# Learning a Phosphoesterase Surface, One Substitution at a Time

The target is a phosphoesterase, possibly one domain of a longer protein. The binder is a nanobody of 122 residues. Every structure and every outcome below is computed by a prediction model; nothing was measured in the lab.

Target sequence: MTRILVISDTHVREFRELPEGIQQAAREAEWVVHCGDFISLGVLDELRRLTPHFVGVFGNADPSTVRQQLSHQVTFELEGRKIAVIHPHWGGHPDGLEKELALRFPDADVILFGHTHEPCNLKLKGTLLLNPGQGYASFMVPASMAILTVGRSEVSGELLTLTA

Starting nanobody: QVQLVESGGGVVQAGGSLRLSCAASGSGFRLIIMAWYRQAPGNVRRLVAAISVERGKTNYEDSVRGRFTISRDNAENTVSLQMNSLKPEDTAIYYCNVTFYDLVRRSEGYSWGQGTQVTVSS

Computed backbone of the complex, before any changes:
């Protein structure tokens, strides 16, 4: 069983500006996935420094300095499971995005995604779709993160709402 | 870097068939996923079908399941969409999309074709 901290849409310039819960989780995590929209190198560089295994994708709000270091999407394997990470910045109709993502990655057991700023923990036809929500608090929208647990026979996600 | 050439669109009567083809060319990449999207007038672009290059696994949007067949030829870096039992609702611009690994930049990317029009008349 491997535990992965999943965050997205952090929209702050420096790591210390992240919610305390995210900072603590990142310092303790062996694996961190960021699903895009860092907006600066400050968060990206610190996550890479802090974690033994970091995976990131760029999002539509990311500057060229971030985009040059990351891919639009990443696929990788862990515990025999195929994991896709994407920031689906093409917009699309909000209704049906999760179904489209599940169709887009025929081999994926897990799809980690950002962009919508809305937490999602959903299984569609055996594929787990997990959006950690936004990694910062804004008016009426709290910060959140997710924990992905990957095993040989199962995968599961947990959404965690943060209070500051 | 990755260039996509689509073909096979056109005008057809309801109930008819068309076969779309898309060839990926260039160097320094490895294809991962090949897909077809479509965009009807006034609507957003939506996925129709996808196929994984390595395993050949396919997914279809519900409205085309059983009527459309996606296939690939890995030696030619080509994806095809066989469209049978066409309906007026299938009228759209169809776009080829590929997901690839860029061997030079060591990063994943994706690319779109220019689109090919399919028009199904009643």
């Amino acid at each position: 069983m491997t535990r992965i901290l999943v965050i997205s849409d952090t929209h702050v310039r420096e790591f210390r500006e992240l919610p305390e819960g995210i900072q603590q989780a990142a310092r303790e995590a062996e694996w961190v996935v960021h699903c895009g929209d860092f907006i600066s190198l400050g968060v990206l560089d610190e996550l890479r420094r802090l974690t033994p295994h970091f995976v990131g994708v760029f999002g539509n709000a990311d500057p060229s300095t971030v985009r040059q270091q990351l891919s639009h999407q990443v696929t990788f394997e862990l515990e025999g499971r195929k994991i896709a990470v994407i920031h689906p910045h093409w917009g699309g109709h909000p209704d049906g995005l999760e179904k489209e993502l599940a169709l887009r990655f025929p081999d994926a057991d897990v799809i980690l995604f950002g962009h919508t700023h809305e937490p999602c923990n959903l299984k569609l036809k055996g594929t787990l779709l997990l959006n950690p929500g936004q990694g910062y608090a804004s008016f009426m929208v709290p910060a959140s993160m997710a924990i992905l647990t990957v095993g040989r026979s199962e995968v599961s996600g947990e959404l965690l709402t943060l209070t500051a | 870097q990755v260039q996509l050439v689509e073909s096979g669109g056109g005008v057809v009567q309801a109930g008819g068939s068309l076969r779309l083809s898309c060839a990926a060319s260039g160097s320094g990449f490895r294809l991962i996923i090949m897909a077809w999207y479509r965009q009807a007038p006034g609507n957003v672009r939506r996925l129709v079908a996808a196929i994984s290059v390595e395993r050949g696994k396919t997914n279809y949007e519900d409205s085309v399941r059983g009527r459309f067949t996606i296939s690939r030829d890995n030696a030619e870096n080509t994806v095809s969409l066989q469209m049978n039992s066409l309906k007026p609702e299938d009228t759209a611009i169809y776009y080829c999309n590929v997901t690839f690994y860029d061997l030079v930049r060591r990063s994943e990317g994706y690319s779109w074709g220019q689109g090919t029009q399919v028009t199904v008349s009643s």

Residues are numbered straight along each chain, not by an antibody numbering scheme.

In the starting model, the nanobody sits across a helix of the target and the loops and strands beside it. Framework residue L47 packs on the target's E100, L103 and R104, and Y37 hydrogen-bonds to R104. From CDR2, the side chain of N59 hydrogen-bonds to the backbone of the target's A102 and L103, while A50 and K57 pack on P106. CDR1 adds I33, against F105 and P106. On the other side, CDR3 reaches a loop and strand: E108 bonds around S71 and T75, and Y110 packs on H72.

Each mutant below is compared with the parent sequence, meaning the best design so far.

## T99→N

T99 sits in CDR3. What happens when its small side chain becomes asparagine, which is larger and more polar?

Prediction: the mutant ranks level with the parent sequence, which stays as it was. T99 packs on the target's Q73. N99 keeps that packing and adds a hydrogen bond to the same residue. The extra polar contact seems to bring no net benefit, perhaps because the two polar groups must give up water to meet.

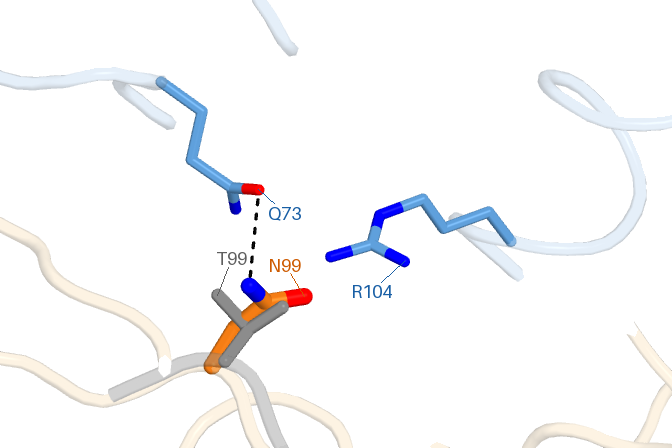
Close-up of T99→N with the target's Q73 and R104; the old side chain is gray, the new one orange and the target's residues blue. Each close-up shows one of several predicted models, with close polar atoms joined by dashes; only those that persist from model to model count as bonds in the text.

## G109→S

Glycine 109, also in CDR3, has no side chain. What does a small hydroxyl group do here?

Prediction: the mutant ranks better, and S109 is carried forward. G109 has no steady contact with the target, whereas S109 just reaches the target's H72. Nearby, the binder's E108 now packs on T75 as well. The likely reason is modest: a small polar side chain adds a little contact where there was none.

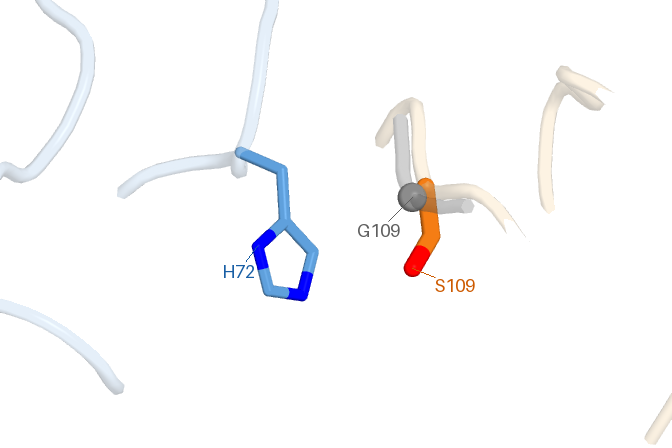
Close-up of G109→S with the target's H72.

## E54→F

E54 is a negatively charged residue in CDR2. How does the interface respond to a large, uncharged aromatic ring in its place?

Prediction: the mutant ranks far worse, so E54 stays. In the parent sequence, E54 forms a salt bridge with the target's K82. With F54, the model finds no placement it trusts, so there are no new contacts to compare. Phenylalanine cannot pair with a lysine's charge, which may be part of the cost.

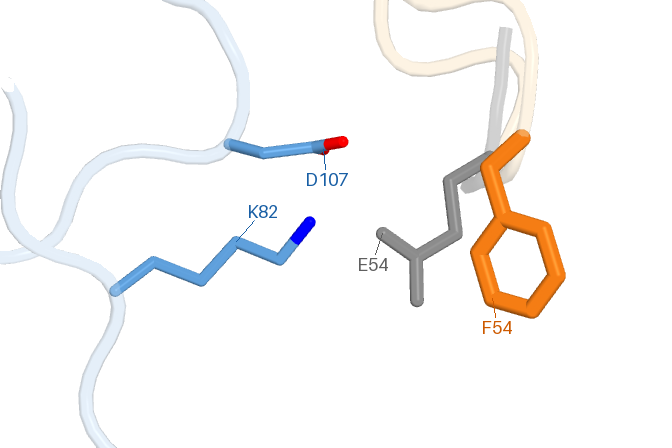
Close-up of E54→F, with the mutant laid onto the earlier design's pose, showing the target's K82 and D107.

## K57→R

K57 is in CDR2. Arginine keeps the positive charge but has a bulkier end. Does the swap matter?

Prediction: there is no real change in rank, and K57 stays. The lysine side chain hydrogen-bonds to the backbone of the target's P106 and packs on that proline. R57 loses the bond, keeps the packing and extends it to D107. Elsewhere, the binder's S107 gains packing on S71. The gains and the loss appear to cancel out.

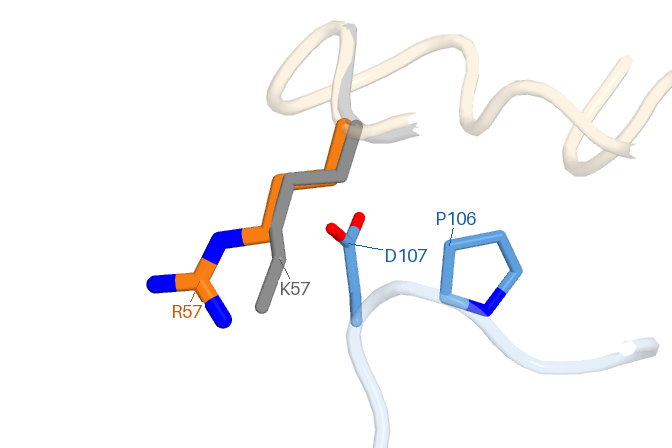
Close-up of K57→R with the target's P106 and D107.

## E108→H

E108 lies in CDR3. What if this acidic side chain becomes histidine, a ring that is not negatively charged?

Prediction: the mutant is far less likely to bind, by the model, and E108 is kept. The glutamate side chain hydrogen-bonds to T75, including its backbone, and packs on Q73, V74 and T75, all in the target. The binder's own backbone at this position also bonds to S71. H108 leaves the model without a pose it trusts. Histidine probably cannot replace this set of polar contacts.

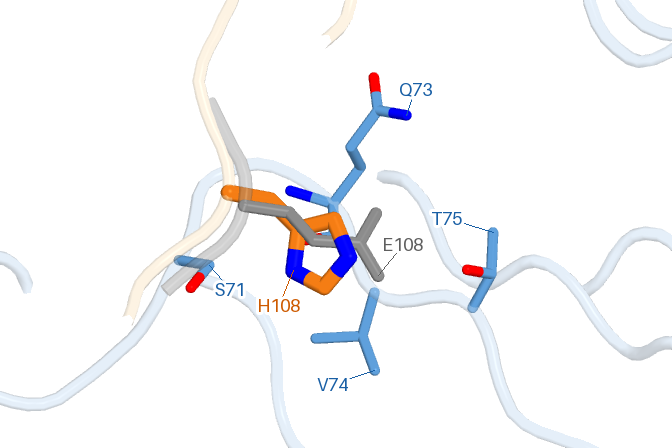
Close-up of E108→H with the target's S71, Q73, V74 and T75.

## T99→A

Back to position 99 in CDR3. This time threonine loses its hydroxyl and becomes alanine, smaller and nonpolar. What follows?

Prediction: the mutant ranks far better, and A99 joins the parent sequence. The local contacts do not explain a gain of this size: threonine and alanine alike only graze the target's Q73 and R104. Elsewhere, the binder's A50 gains packing on R104, and S109 packs on H72.

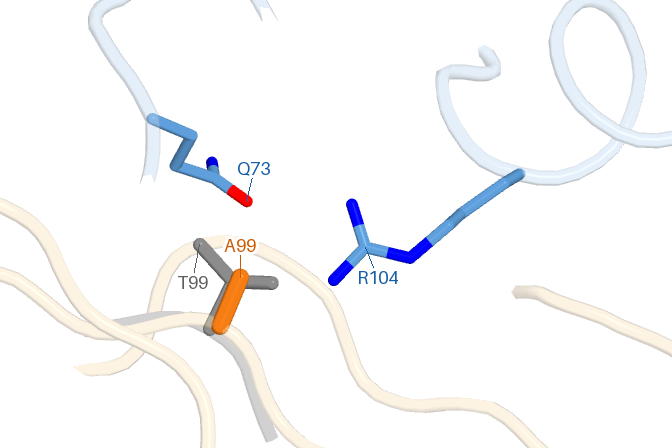
Close-up of T99→A with the target's Q73 and R104.

## E54→Q

Glutamine has nearly the same size as glutamate but no charge. What does that do at position 54 in CDR2?

Prediction: the mutant ranks worse, and E54 stays. The glutamate forms a salt bridge with the target's K82, though it also sits close to D107, a like charge. Q54 has no steady contact with the target. Since size barely changes, the lost negative charge is the likely cause, and its pairing with K82 seems to outweigh any relief near D107.

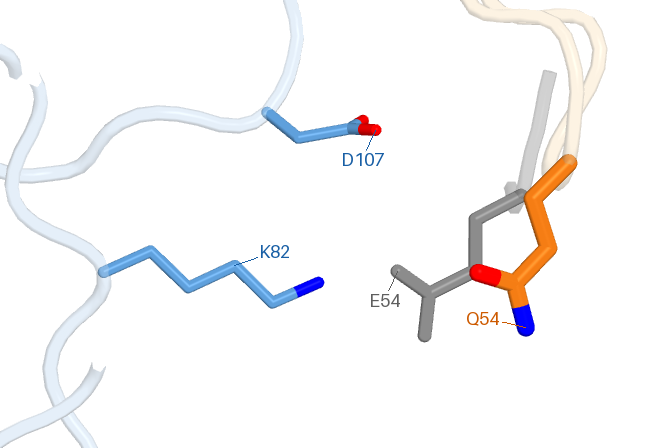
Close-up of E54→Q with the target's K82 and D107.

## K57→T with Y110→S

Two substitutions arrive together: K57 in CDR2 becomes a shorter, uncharged threonine, and Y110 in CDR3 becomes a small serine. How does the pair fare?

Prediction: the mutant ranks far worse, and neither substitution is kept. T57 still packs on the target's P106 and gains a hydrogen bond to D107, but loses the lysine's bond to the backbone of P106. Y110 packs on the target's H72 and W90; S110 has only a hydrogen bond to H72. The bonds that the binder's E108 and S109 make to H72 also vanish. Losing the aromatic ring may well hurt, but the pair cannot show which substitution is to blame.

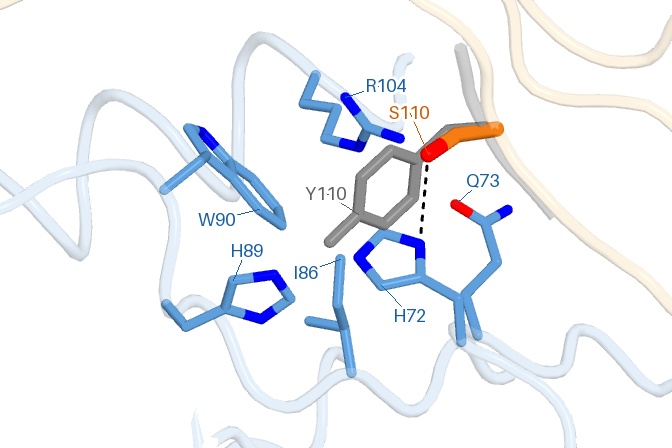
Close-up of Y110→S with the target's H72, Q73, I86, H89, W90 and R104.

## K57→R, now beside A99

The parent sequence has changed since arginine was first placed at position 57 in CDR2. Is the result any different with A99 present?

Prediction: the mutant and the parent sequence again rank about equal, and K57 remains. Arginine gives up the hydrogen bond to the backbone of the target's P106, still packs on that proline, and forms a salt bridge with D107. One polar contact seems to be traded for another of similar worth.

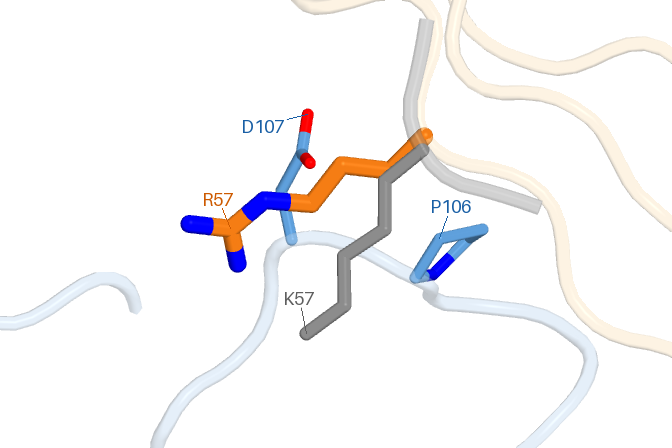
Close-up of K57→R with the target's P106 and D107.

## I33→P

I33 is a greasy residue in CDR1. What does proline, smaller and more rigid, do in its place?

Prediction: the mutant is expected to bind much more weakly, and I33 stays. Isoleucine packs on the target's F105, one nonpolar side chain against another. With P33, the model offers no reliable pose. The smaller side chain or the stiffer backbone could be responsible.

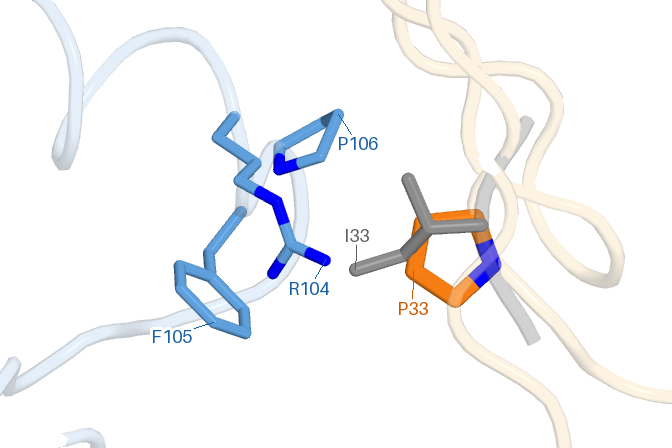
Close-up of I33→P, with the mutant laid onto the earlier design's pose, showing the target's R104, F105 and P106.

## S107→L with Y110→F

Both substitutions fall in CDR3. S107 becomes a larger, nonpolar leucine, and Y110 loses its hydroxyl but keeps its ring. What does the pair do?

Prediction: the mutant is predicted to bind more tightly, and both L107 and F110 are carried forward. S107 only brushes the target's S71, whereas L107 packs on Q69 and L70. F110 keeps the packing of Y110 on H72 and W90, extends it to Q73, and adds a hydrogen bond from its backbone to H72. Added nonpolar contact is a plausible reason, but the two substitutions cannot be credited separately.

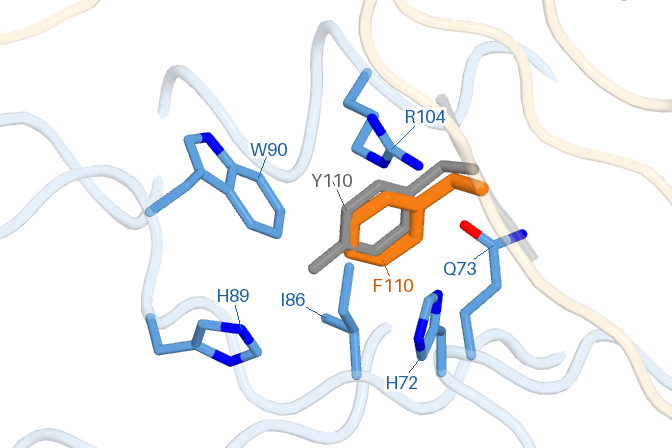
Close-up of Y110→F with the target's H72, Q73, I86, H89, W90 and R104.

## N97→T with E108→Y

Again two CDR3 positions change: N97 becomes the smaller threonine, and E108 becomes a large aromatic tyrosine. Where does this lead?

Prediction: the mutant ranks far worse, and both original residues stay. N97 hydrogen-bonds to the target's R104, while E108 bonds to Q73 and T75 and packs along Q73, V74 and T75. Neither new residue has a trustworthy pose. Tyrosine lacks glutamate's negative charge, which fits the earlier result with histidine, but the share due to N97→T is unknown.

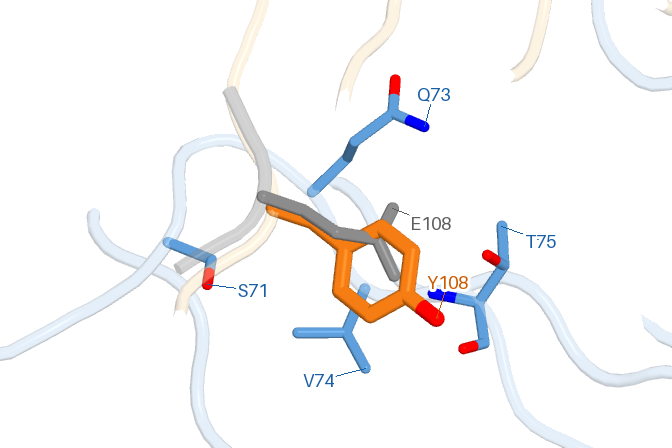
Close-up of E108→Y, with the mutant laid onto the earlier design's pose, showing the target's S71, Q73, V74 and T75.

## S52→R

S52 is a small CDR2 residue. Can the site take a long, positively charged arginine?

Prediction: the mutant is much less likely to bind, by the model, so S52 stays. Serine packs on the target's P106 and hydrogen-bonds to D107. Arginine could in principle pair with the acidic D107, yet no dependable pose appears. Its bulk is the likelier problem.

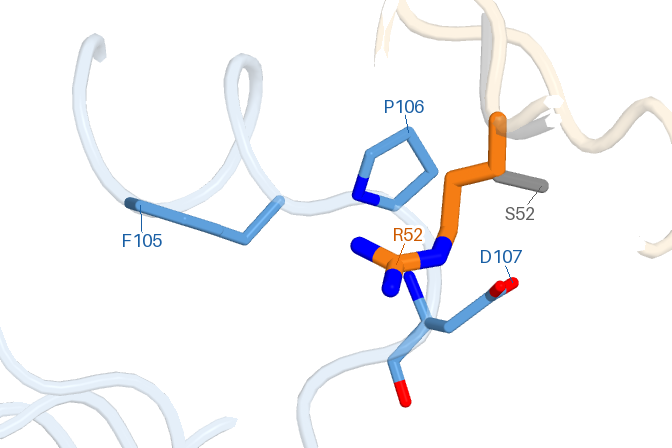
Close-up of S52→R, with the mutant laid onto the earlier design's pose, showing the target's F105, P106 and D107.

## R105→K with E108→M

In CDR3, R105 becomes lysine, keeping its charge, while E108 becomes methionine, uncharged and nonpolar. What is the result?

Prediction: the mutant ranks far worse, and neither substitution is carried forward. The R105 side chain hydrogen-bonds to the backbone of the target's Q68, and E108 holds its bonds to Q73 and T75. The model has no confidence in where the new side chains go. Methionine cannot replace glutamate's charged, polar contacts, a likely factor, though the lysine's part is not isolated.

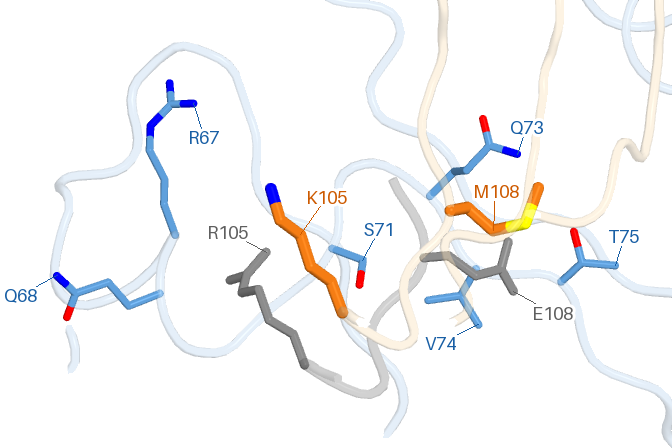
Close-up of E108→M and R105→K with the target's R67, Q68, S71, Q73, V74 and T75.

## R55→L with N97→Y

R55 in CDR2 becomes nonpolar leucine, and N97 in CDR3 becomes a much larger tyrosine. How does the interface take it?

Prediction: the mutant ranks far worse, and both original residues remain. R55 packs on the target's K82 and D107, although its charge repels K82; L55 packs on P106 instead. N97 bonds to R104, whereas Y97 bonds to and packs on W90 and E100. Those gains come with losses elsewhere: L47's backbone bond to E100, A50's packing on R104 and K57's bond to the backbone of P106. Tyrosine's size may disturb the fit, but the pair leaves this open.

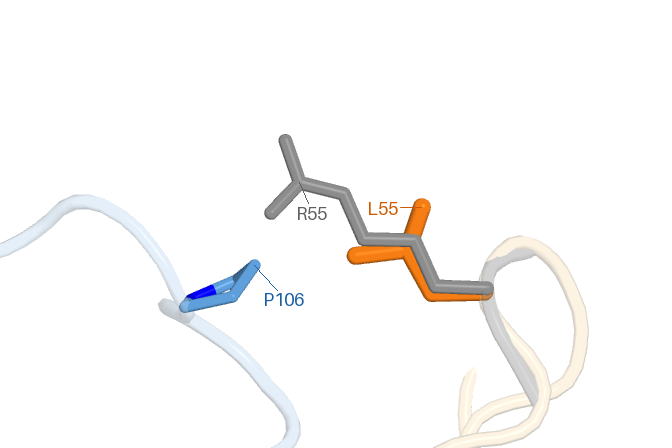
Close-up of R55→L, with the old binder laid onto the new pose, showing the target's P106.

## I32→L with N59→Y

I32 in CDR1 becomes leucine, a similar nonpolar residue, and N59 in CDR2 becomes a bulky tyrosine. What does the model make of it?

Prediction: the mutant ranks far worse, and the parent sequence is unchanged. I32 hardly meets the target, only grazing T75. N59 does more: its side chain hydrogen-bonds to the backbone of A102 and L103, and it packs on L103 and P106. No credible pose remains for the mutant. The larger change at N59 is the natural suspect, but it was not tested alone.

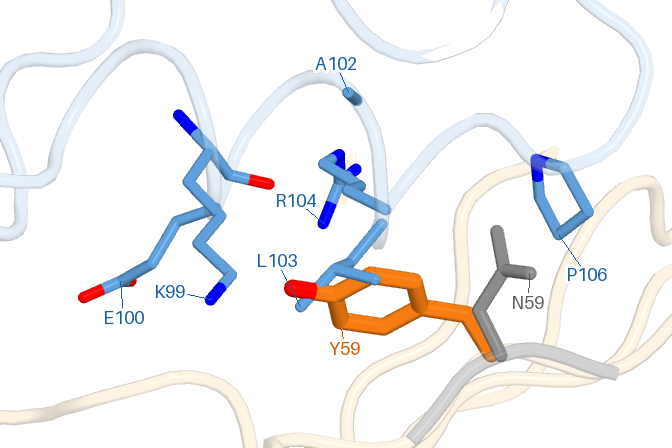
Close-up of N59→Y, with the mutant laid onto the earlier design's pose, showing the target's K99, E100, A102, L103, R104 and P106.

## A50→M

A50 is a small CDR2 residue. What if it becomes methionine, longer but still nonpolar?

Prediction: the mutant ranks far worse, and A50 stays. Alanine packs on the target's R104 and P106. With M50, the model cannot settle on a pose it trusts. Because both residues are nonpolar, size is the likely culprit: there may be no room for a longer side chain.

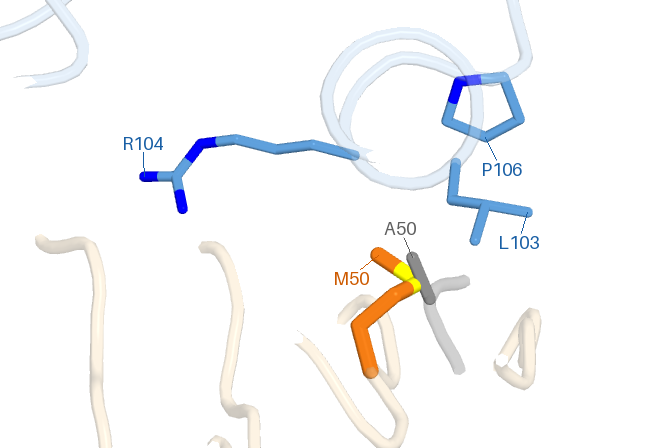
Close-up of A50→M with the target's L103, R104 and P106.

## The overall best design

The best design carries four substitutions, all in CDR3: T99→A, S107→L, G109→S and Y110→F. It ranks far better than the starting nanobody, and its modelled interface is confident.

Final sequence: QVQLVESGGGVVQAGGSLRLSCAASGSGFRLIIMAWYRQAPGNVRRLVAAISVERGKTNYEDSVRGRFTISRDNAENTVSLQMNSLKPEDTAIYYCNVAFYDLVRRLESFSWGQGTQVTVSS

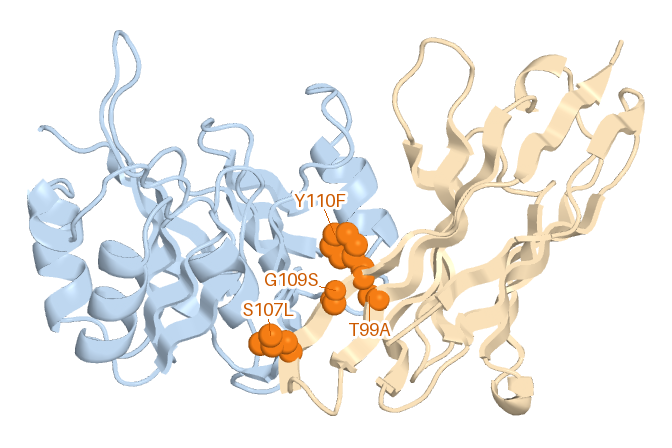
The whole final complex, with the target pale blue, the binder pale orange and the side chains that differ from the start shown as orange spheres.

## What this target wants from a binder

The predictions favor an acidic residue at position 108, where glutamate reaches the target's Q73 and T75. Histidine alone fails there, and tyrosine and methionine fail in pairs. They also favor glutamate at 54: losing its charge costs rank, although its salt bridge with K82 is not among the contacts of the final model.

Small side chains are favored at 50 and 52, beside the target's P106, where methionine and arginine fare badly. At 99, alanine does far better than threonine, while asparagine does no better, for reasons the contacts leave unclear.

Nonpolar or aromatic contact is favored at three places: isoleucine at 33, against F105; an aromatic ring at 110, against H72 and W90; and leucine at 107, against Q69 and L70. The evidence at 107 and 110 comes only from paired substitutions. Serine at 109 is a better choice than glycine.

Position 57 accepts lysine or arginine equally; threonine was tried only alongside another change. Keeping N59, N97, R55 and R105 is the cautious choice, since each was changed only in a failing pair.

What to avoid, by these predictions, is bulk beside P106, loss of negative charge at 54 or 108, and the assumption that a new hydrogen bond or salt bridge must help. Several mutants gained one without ranking better.